# Minibinder substitutions against a bacterial cysteine desulfurase

Target, bacterial cysteine desulfurase: MRNQAARFINAAKPEEIVFVRGTTEGINLVANSWGNANVQAGDNIIISAMEHHANIVPWQMLCERTGAELRVIPLNQDGTLQLEVFPTLIDERTKLLAITHVSNVLGTENPVKEMIATAHHAGVKVLVDGAQAVMHHVTDVAALDCDFYLFSGHKIYGPTGIGVFICERKHSAGYAAVGRRGAR

Starting minibinder: QMSEREIERRWEYLYDRLADAQRSGRPNTGRAWELMVRLMQVPASDRRTAARLLRQLRAALDAVAAQ

Backbone model:
């Protein structure tokens, strides 16, 4: 299964795949492993105003326990992100952008490739919440160059609801102490 | 007095109302989005502030619906 998932999403290596029970579990895994190891008081995390609750609360809790600040990219009147604000939220203490790929309720697909490029230029890691993504959004995650991508196995593998995320190899070692699911 | 589960349920309900109003082209959703952003920034343990912001968000959304 891990090798099949890697080929389906064009991931560079199978060890970048960690199986979870859903995207909520995957986001919490990143927050409780990478987040605990890399975020401290005076740091900040950026999310957007269009995030699902599952991509807000893990970051609220991380910021509360570490003393980091949670910053939010606002929306335009048409339901798109105020992308001109995003780079102004980045400073030398910014550790992570956590951003949805697609918001079905707002009808918005975000320009995540450009946002990732902007974040990486400043040394900021990027988690993409792909819970609402469909197959054509997911099939080339390597081209996005994000650090973490979450997608639902339900949308890819049918009704089982197995969530899958991709972590670049340098991050995967941090997951060993946090609950994870094997390949299925 | 509001439990974490009740806060989550009201948050999801009001977010869905706000997103629907936005997508439907309702005017004057800006105050509701401002309150939503403030709610995102409240510490997870501060249920009193979260509950107050949820009441304000509901009032803002009721005003949008009345237009």
């Amino acid at each position: 299964m891990r090798n099949q998932a890697a080929r389906f999403i064009n991931a560079a290596k199978p060890e970048e795949i960690v199986f979870v029970r859903g995207t909520t579990e995957g986001i919490n895994l990143v927050a409780n492993s990478w987040g605990n190891a890399n975020v401290q008081a005076g740091d900040n995390i950026i999310i957007s105003a269009m995030e699902h609750h599952a991509n807000i609360v893990p970051w609220q809790m991380l910021c509360e326990r570490t003393g980091a600040e949670l910053r939010v990219i606002p929306l335009n009147q048409d339901g798109t992100l105020q992308l001109e604000v995003f780079p102004t939220l980045i400073d030398e203490r910014t550790k992570l952008l956590a951003i949805t790929h697609v918001s079905n309720v707002l009808g918005t697909e975000n320009p995540v490739k450009e946002m990732i490029a902007t974040a990486h230029h400043a040394g900021v890691k990027v988690l993409v919440d792909g819970a609402q993504a469909v197959m054509h959004h997911v099939t080339d995650v390597a081209a996005l160059d994000c650090d973490f991508y979450l997608f639902s196995g339900h949308k890819i593998y049918g009704p089982t609801g197995i969530g899958v995320f991709i972590c670049e190899r340098k991050h995967s070692a941090g997951y060993a102490a946090v609950g994870r699911r094997g390949a299925r | 007095q509001m439990s974490e589960r009740e806060i989550e349920r009201r948050w999801e309900y009001l977010y869905d109302r706000l997103a629907d109003a936005q997508r439907s082209g309702r005017p004057n959703t800006g105050r509701a989005w401002e309150l939503m952003v403030r709610l995102m920034q409240v510490p997870a343990s501060d249920r009193r502030t979260a509950a107050r912001l949820l009441r304000q968000l509901r009032a803002a959304l009721d005003a949008v619906a009345a237009q």

All structures and outcomes here were computed with a structural model, and although plausible, none was verified by experiment.

## Ala19 to Arg, Gln22 to Ser

Substituting Arg for Ala19 and Ser for Gln22 in the binder's first helix greatly reduced predicted binding. Ala19 had rested against target Val105 and Leu106, whereas Arg kept only Val105. Gln22 had touched target Leu106 and hydrogen-bonded to the backbone of target Gln77; Ser did neither, probably because it was too short. The starting binder remained the best design so far.

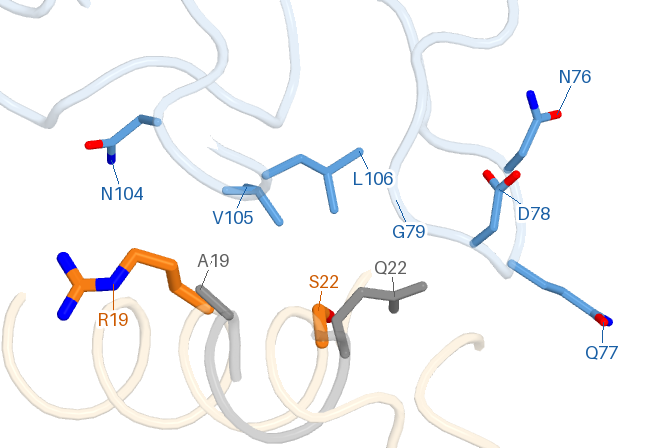
Ala19 to Arg and Gln22 to Ser near target Gln77, Val105 and Leu106, with old side chains gray, new ones orange and target residues blue. Throughout, dashed lines are the polar contacts of just the one model drawn; the text follows the consensus of the predictions, so the two can differ.

## Arg23 to Tyr, Leu39 to Gln

With Arg23 changed to Tyr and Leu39 to Gln, the binder was far less likely to bind, by the model, and could not be placed reliably. Arg23 had lain against target Leu106, while Leu39, in the second helix, had bonded through its backbone to target Gln60. Neither substitution could be singled out.

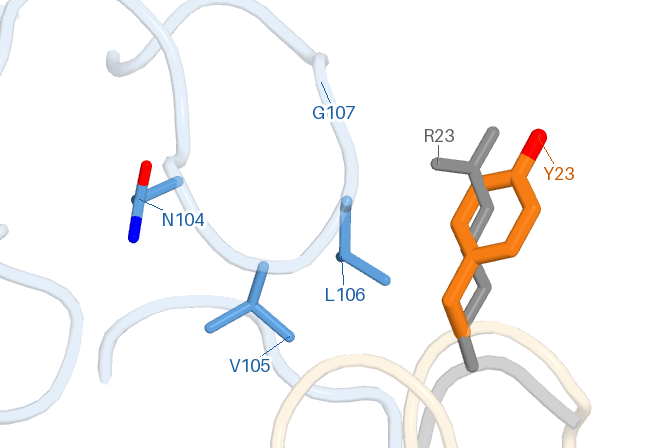
Arg23 to Tyr beside target Asn104, Val105 and Leu106.

## Ala19 to Leu, Arg26 to His

Ala19 to Leu, paired with Arg26 to His in the following loop, reduced predicted binding sharply. Leu kept the contacts with target Val105 and Leu106, and His, like Arg, only grazed target Gln77. Binder Val42 lost its backbone bond to target Gln60, but Glu12 and Tyr15 gained hydrogen bonds, so the contacts did not readily explain the drop.

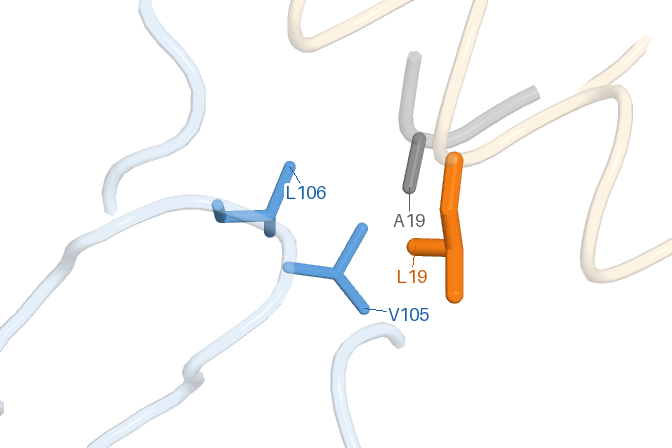
Ala19 to Leu beside target Val105 and Leu106.

## Arg23 to Tyr, Ala44 to Phe

Predicted binding fell steeply when Arg23 became Tyr and Ala44 became Phe. Tyr only brushed target Val105 and Leu106, giving up the packing of Arg. In the loop after the second helix, Phe kept Ala's contacts with target Met61 and Glu64 and added Val57. This suggested that the cost lay at position 23.

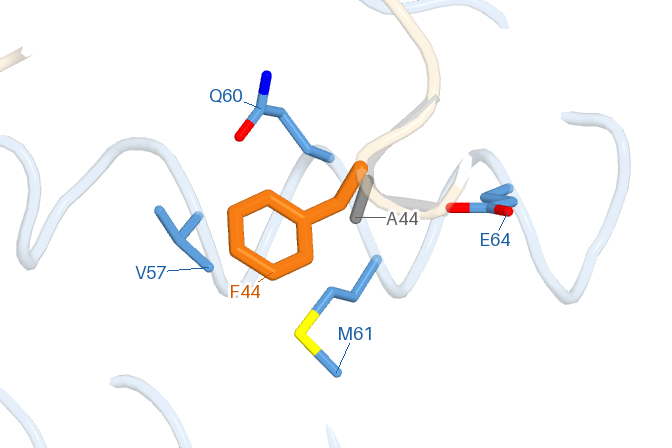
Ala44 to Phe near target Val57, Gln60, Met61 and Glu64.

## Met40 to Leu, Ala44 to Ser

The design with Met40 to Leu and Ala44 to Ser was much less likely to bind, by the model, which found no dependable arrangement. Met40 had reached among target Ala49, Ile56 and Val72, where branched Leu may have fitted poorly. Ser also put a polar group where Ala had met the nonpolar target Met61.

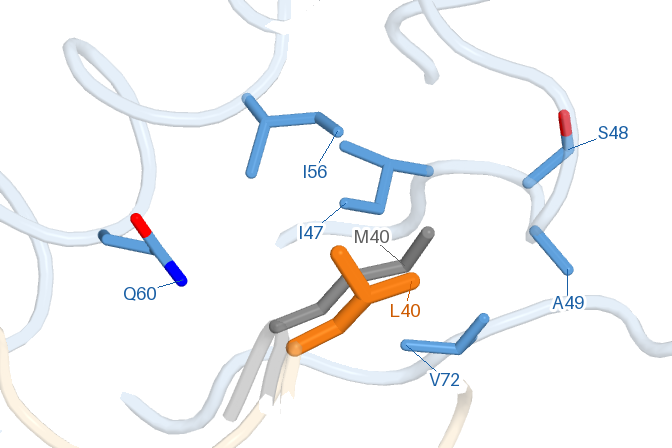
Met40 to Leu among target Ala49, Ile56 and Val72.

## Val37 to Ile, Ala44 to Phe

Changing Val37 to Ile and Ala44 to Phe improved predicted binding. Val37, in the second helix, had touched only target Val72; Ile, one carbon larger, also reached Ala49 and Pro74. Phe spread across target Val57, Gln60 and Met61 and kept the backbone bond to Glu64. Both plausibly buried more nonpolar surface, and both were carried forward in the new best design so far.

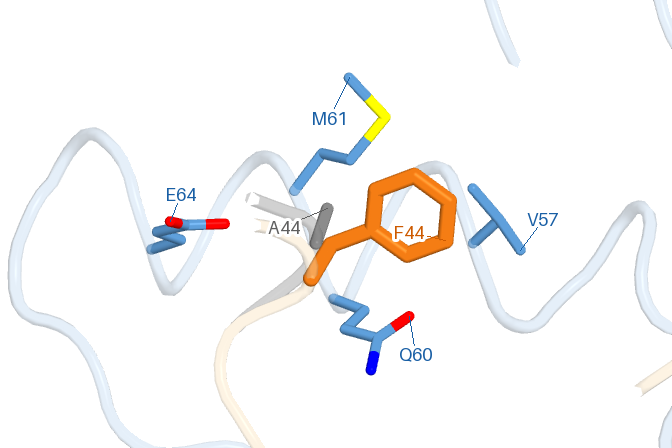
Ala44 to Phe against target Val57, Gln60, Met61 and Glu64.

## Met40 to Tyr, Phe44 to Tyr

Tyr in place of both Met40 and Phe44 made the binder more likely to bind, by the model. Tyr40 retained Met's packing on target Ala49, Ile56 and Val72 and added a hydrogen bond to the Ala49 backbone. Tyr44 made the same contacts as Phe. The added bond was a plausible cause, although the substitutions were not tested separately. This became the best design so far, carrying Ile37, Tyr40 and Tyr44.

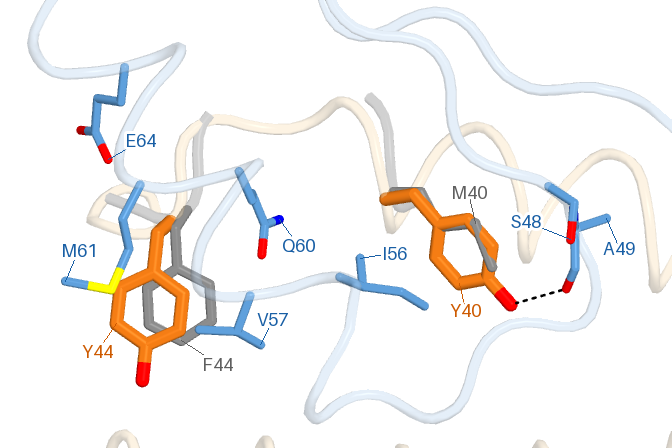
Met40 to Tyr and Phe44 to Tyr near target Ala49, Ile56, Val57 and Met61.

## Glu8 to Asp, Ser45 to Phe

Glu8 to Asp with Ser45 to Phe caused a large reduction in predicted binding, and the binder shifted. In the first helix, Asp touched target His53, where Glu had by then lacked a stable contact. Loop residue Ser45 had bonded to target Glu64 through both backbone and side chain. Phe, which has no hydroxyl, lost both bonds and leaned on target Met61, probably a poor exchange.

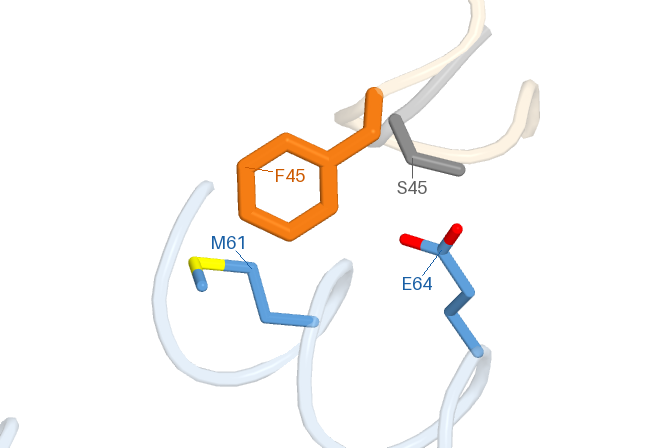
Ser45 to Phe near target Met61 and Glu64.

## Glu12 to Pro, Arg23 to Ala

Predicted binding was reduced by Glu12 to Pro and Arg23 to Ala. Glu12 had packed against and hydrogen-bonded to target His53, which Pro scarcely reached; proline also tends to disrupt helices. Ala lost both Arg23's packing on target Leu106 and its bond to the backbone of target Asn104. Either change could have contributed.

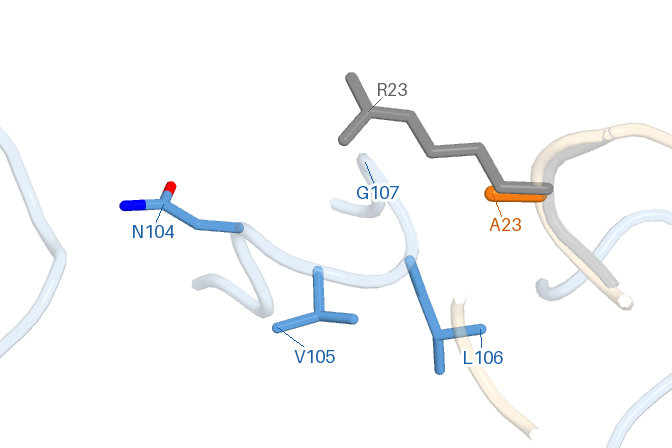
Arg23 to Ala beside target Asn104, Val105 and Leu106.

## Tyr40 to His, Val42 to Asn

Replacing Tyr40 with His and Val42 with Asn left predicted binding about unchanged. His, another ring able to donate a hydrogen bond, preserved Tyr's contacts, including the bond to target Ala49, and added target Ile47. Loop position 42 bonded to target Gln60 through its backbone, which Asn did as Val had. Neither substitution was carried forward.

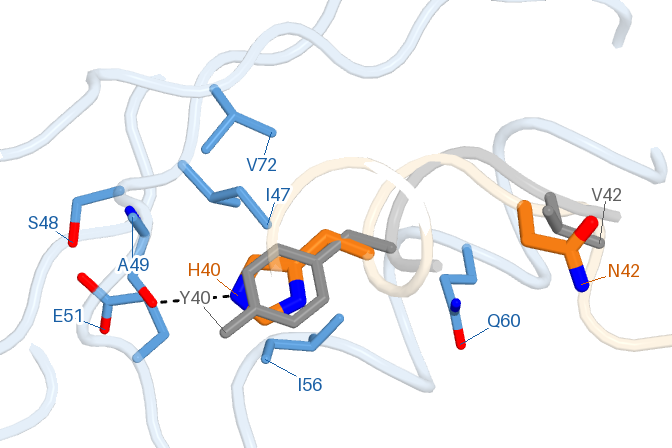
Tyr40 to His and Val42 to Asn near target Ile47, Ala49, Ile56 and Gln60.

## Arg23 to Tyr, Ile37 to Glu

Arg23 to Tyr and Ile37 to Glu together left the binder far less likely to bind, by the model, with no trustworthy placement. Glu brought a charge to the nonpolar patch of target Ala49, Val72 and Pro74 that Ile had covered, probably at a cost. Tyr23 had appeared in earlier large losses, however, so Glu could not be blamed alone.

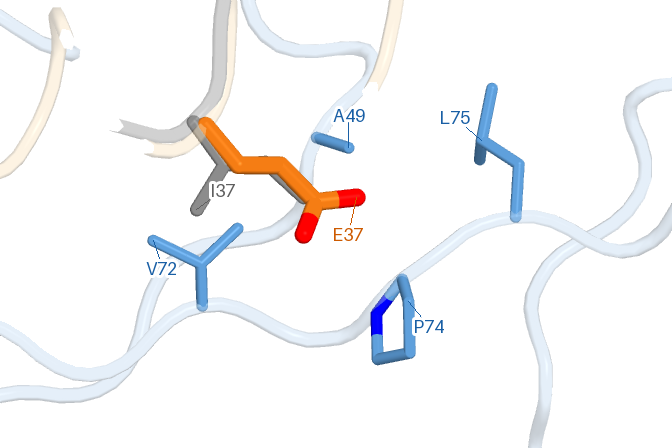
Ile37 to Glu beside target Ala49, Val72 and Pro74.

## Arg23 to Leu, Tyr44 to His

There was little change in predicted binding with Arg23 to Leu and Tyr44 to His. Leu gave up the bond to target Asn104 but still packed on Leu106, suggesting that the packing mattered more than Arg's charge. His lost target Val57, stayed on Gln60 and Met61, and added a hydrogen bond to Gln60. The best design so far kept Arg23 and Tyr44.

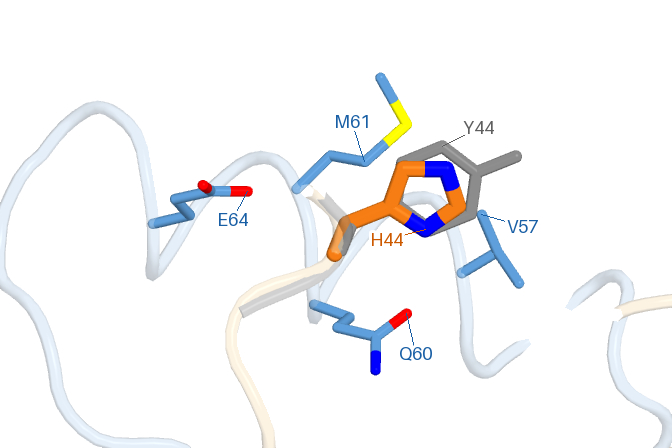
Tyr44 to His near target Val57, Gln60, Met61 and Glu64.

## Gln22 to Tyr, Arg23 to Tyr

Putting Tyr at both Gln22 and Arg23 greatly reduced predicted binding and left the binder's position uncertain. The original residues had bonded to the backbones of target Gln77 and Asn104, respectively, and both had touched Leu106. Two rigid rings may have been unable to follow these target loops as the flexible side chains had.

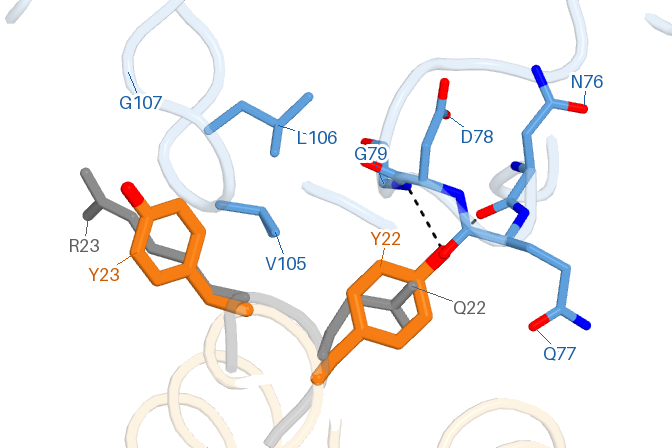
Gln22 to Tyr and Arg23 to Tyr near target Gln77, Gly79 and Leu106.

## Gln22 to His, Tyr44 to Phe

With Gln22 to His and Tyr44 to Phe, the binder was less likely to bind, by the model. His bonded to the backbones of target Asn76, Gln77 and Gly79 but lost Gln's packing on Gly79 and Leu106. Phe matched Tyr's contacts, while binder Ile37 lost target Pro74. The extra hydrogen bonds apparently did not offset the lost packing or the missing hydroxyl.

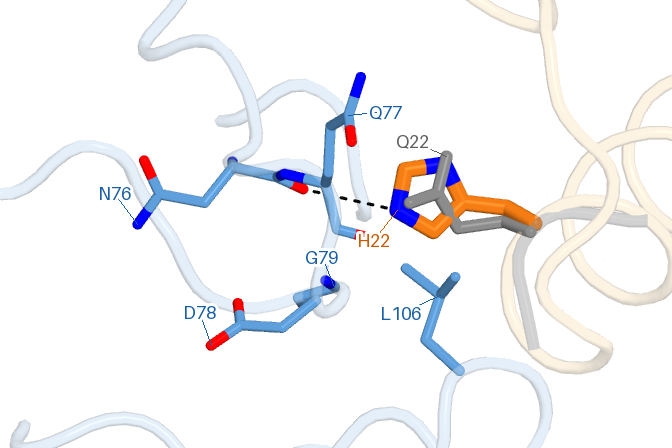
Gln22 to His near target Asn76, Gln77, Gly79 and Leu106.

## Tyr40 to Asn, Ser45 to Glu

Predicted binding dropped heavily after Tyr40 to Asn and Ser45 to Glu, and no reliable complex emerged. Asn was probably too small and polar to fill the space among target Ala49, Ile56 and Val72. Glu replaced the hydroxyl that had bonded to target Glu64 with a negative charge likely to repel it.

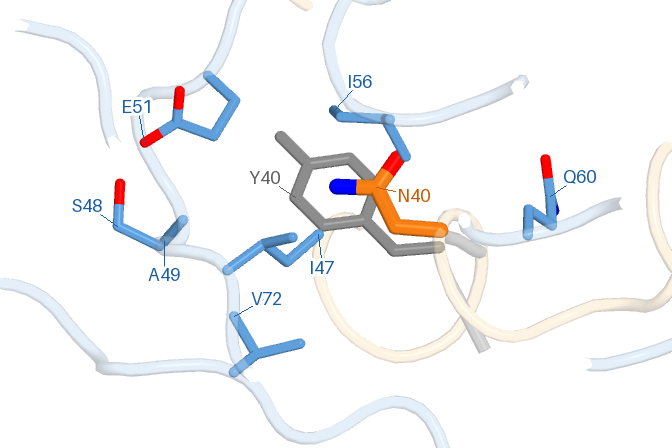
Tyr40 to Asn, laid onto the earlier design's pose, among target Ala49, Ile56 and Val72.

## Leu39 to Ser, Pro43 to Asn

Leu39 to Ser combined with Pro43 to Asn made binding much less likely, by the model. The binder moved, and neither new residue held a consistent contact. Leu39 had bonded through its backbone to target Gln60, and Pro43 had rested on target Glu64. Helix-favoring Leu and rigid Pro may have held the end of the second helix and its loop in shape.

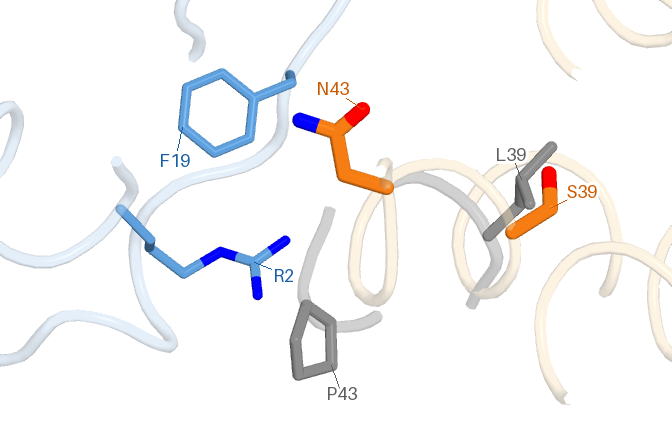
Leu39 to Ser and Pro43 to Asn, with the old binder laid onto the new pose, near target Arg2 and Phe19.

## Final design: Val37 to Ile, Met40 to Tyr, Ala44 to Tyr

The best design overall carried Ile37, Tyr40 and Tyr44. It had a confidently modelled interface and improved predicted binding over the start.

Final sequence: QMSEREIERRWEYLYDRLADAQRSGRPNTGRAWELMIRLYQVPYSDRRTAARLLRQLRAALDAVAAQ

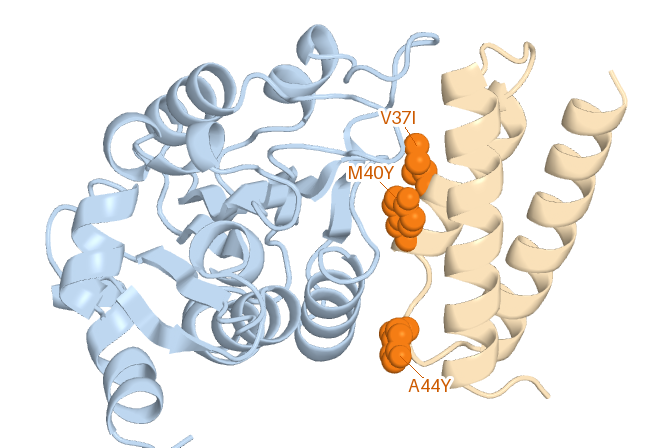
The whole final complex, with the target pale blue, the binder pale orange and side chains differing from the start as orange spheres.

## What the predictions favored

The predictions favored nonpolar Ile at binder position 37, against target Ala49, Val72 and Pro74. At 40 they favored Tyr or His, packing among target Ala49, Ile56 and Val72 and bonding to the Ala49 backbone. Position 44 suited a ring over target Gln60 and Met61. Around these, Leu39, Pro43 and Ser45 were best retained, along with the backbone bonds to target Gln60 and Glu64.

In the first helix, the model favored Glu12 at target His53, small Ala19 against Val105 and Leu106, Gln22 reaching Gln77, and Arg or Leu at 23 on Leu106. Binder Trp11, Tyr15, Trp33 and Gln41 also contributed contacts but were never varied.

Because substitutions came in pairs, the warnings were inferences. The clearest was Tyr23, present only in designs with greatly reduced predicted binding. The predictions also disfavored designs with larger residues at 19, Pro at 12, replacements of Gln22, Glu at 37, Leu or Asn at 40, and Phe or Glu at 45.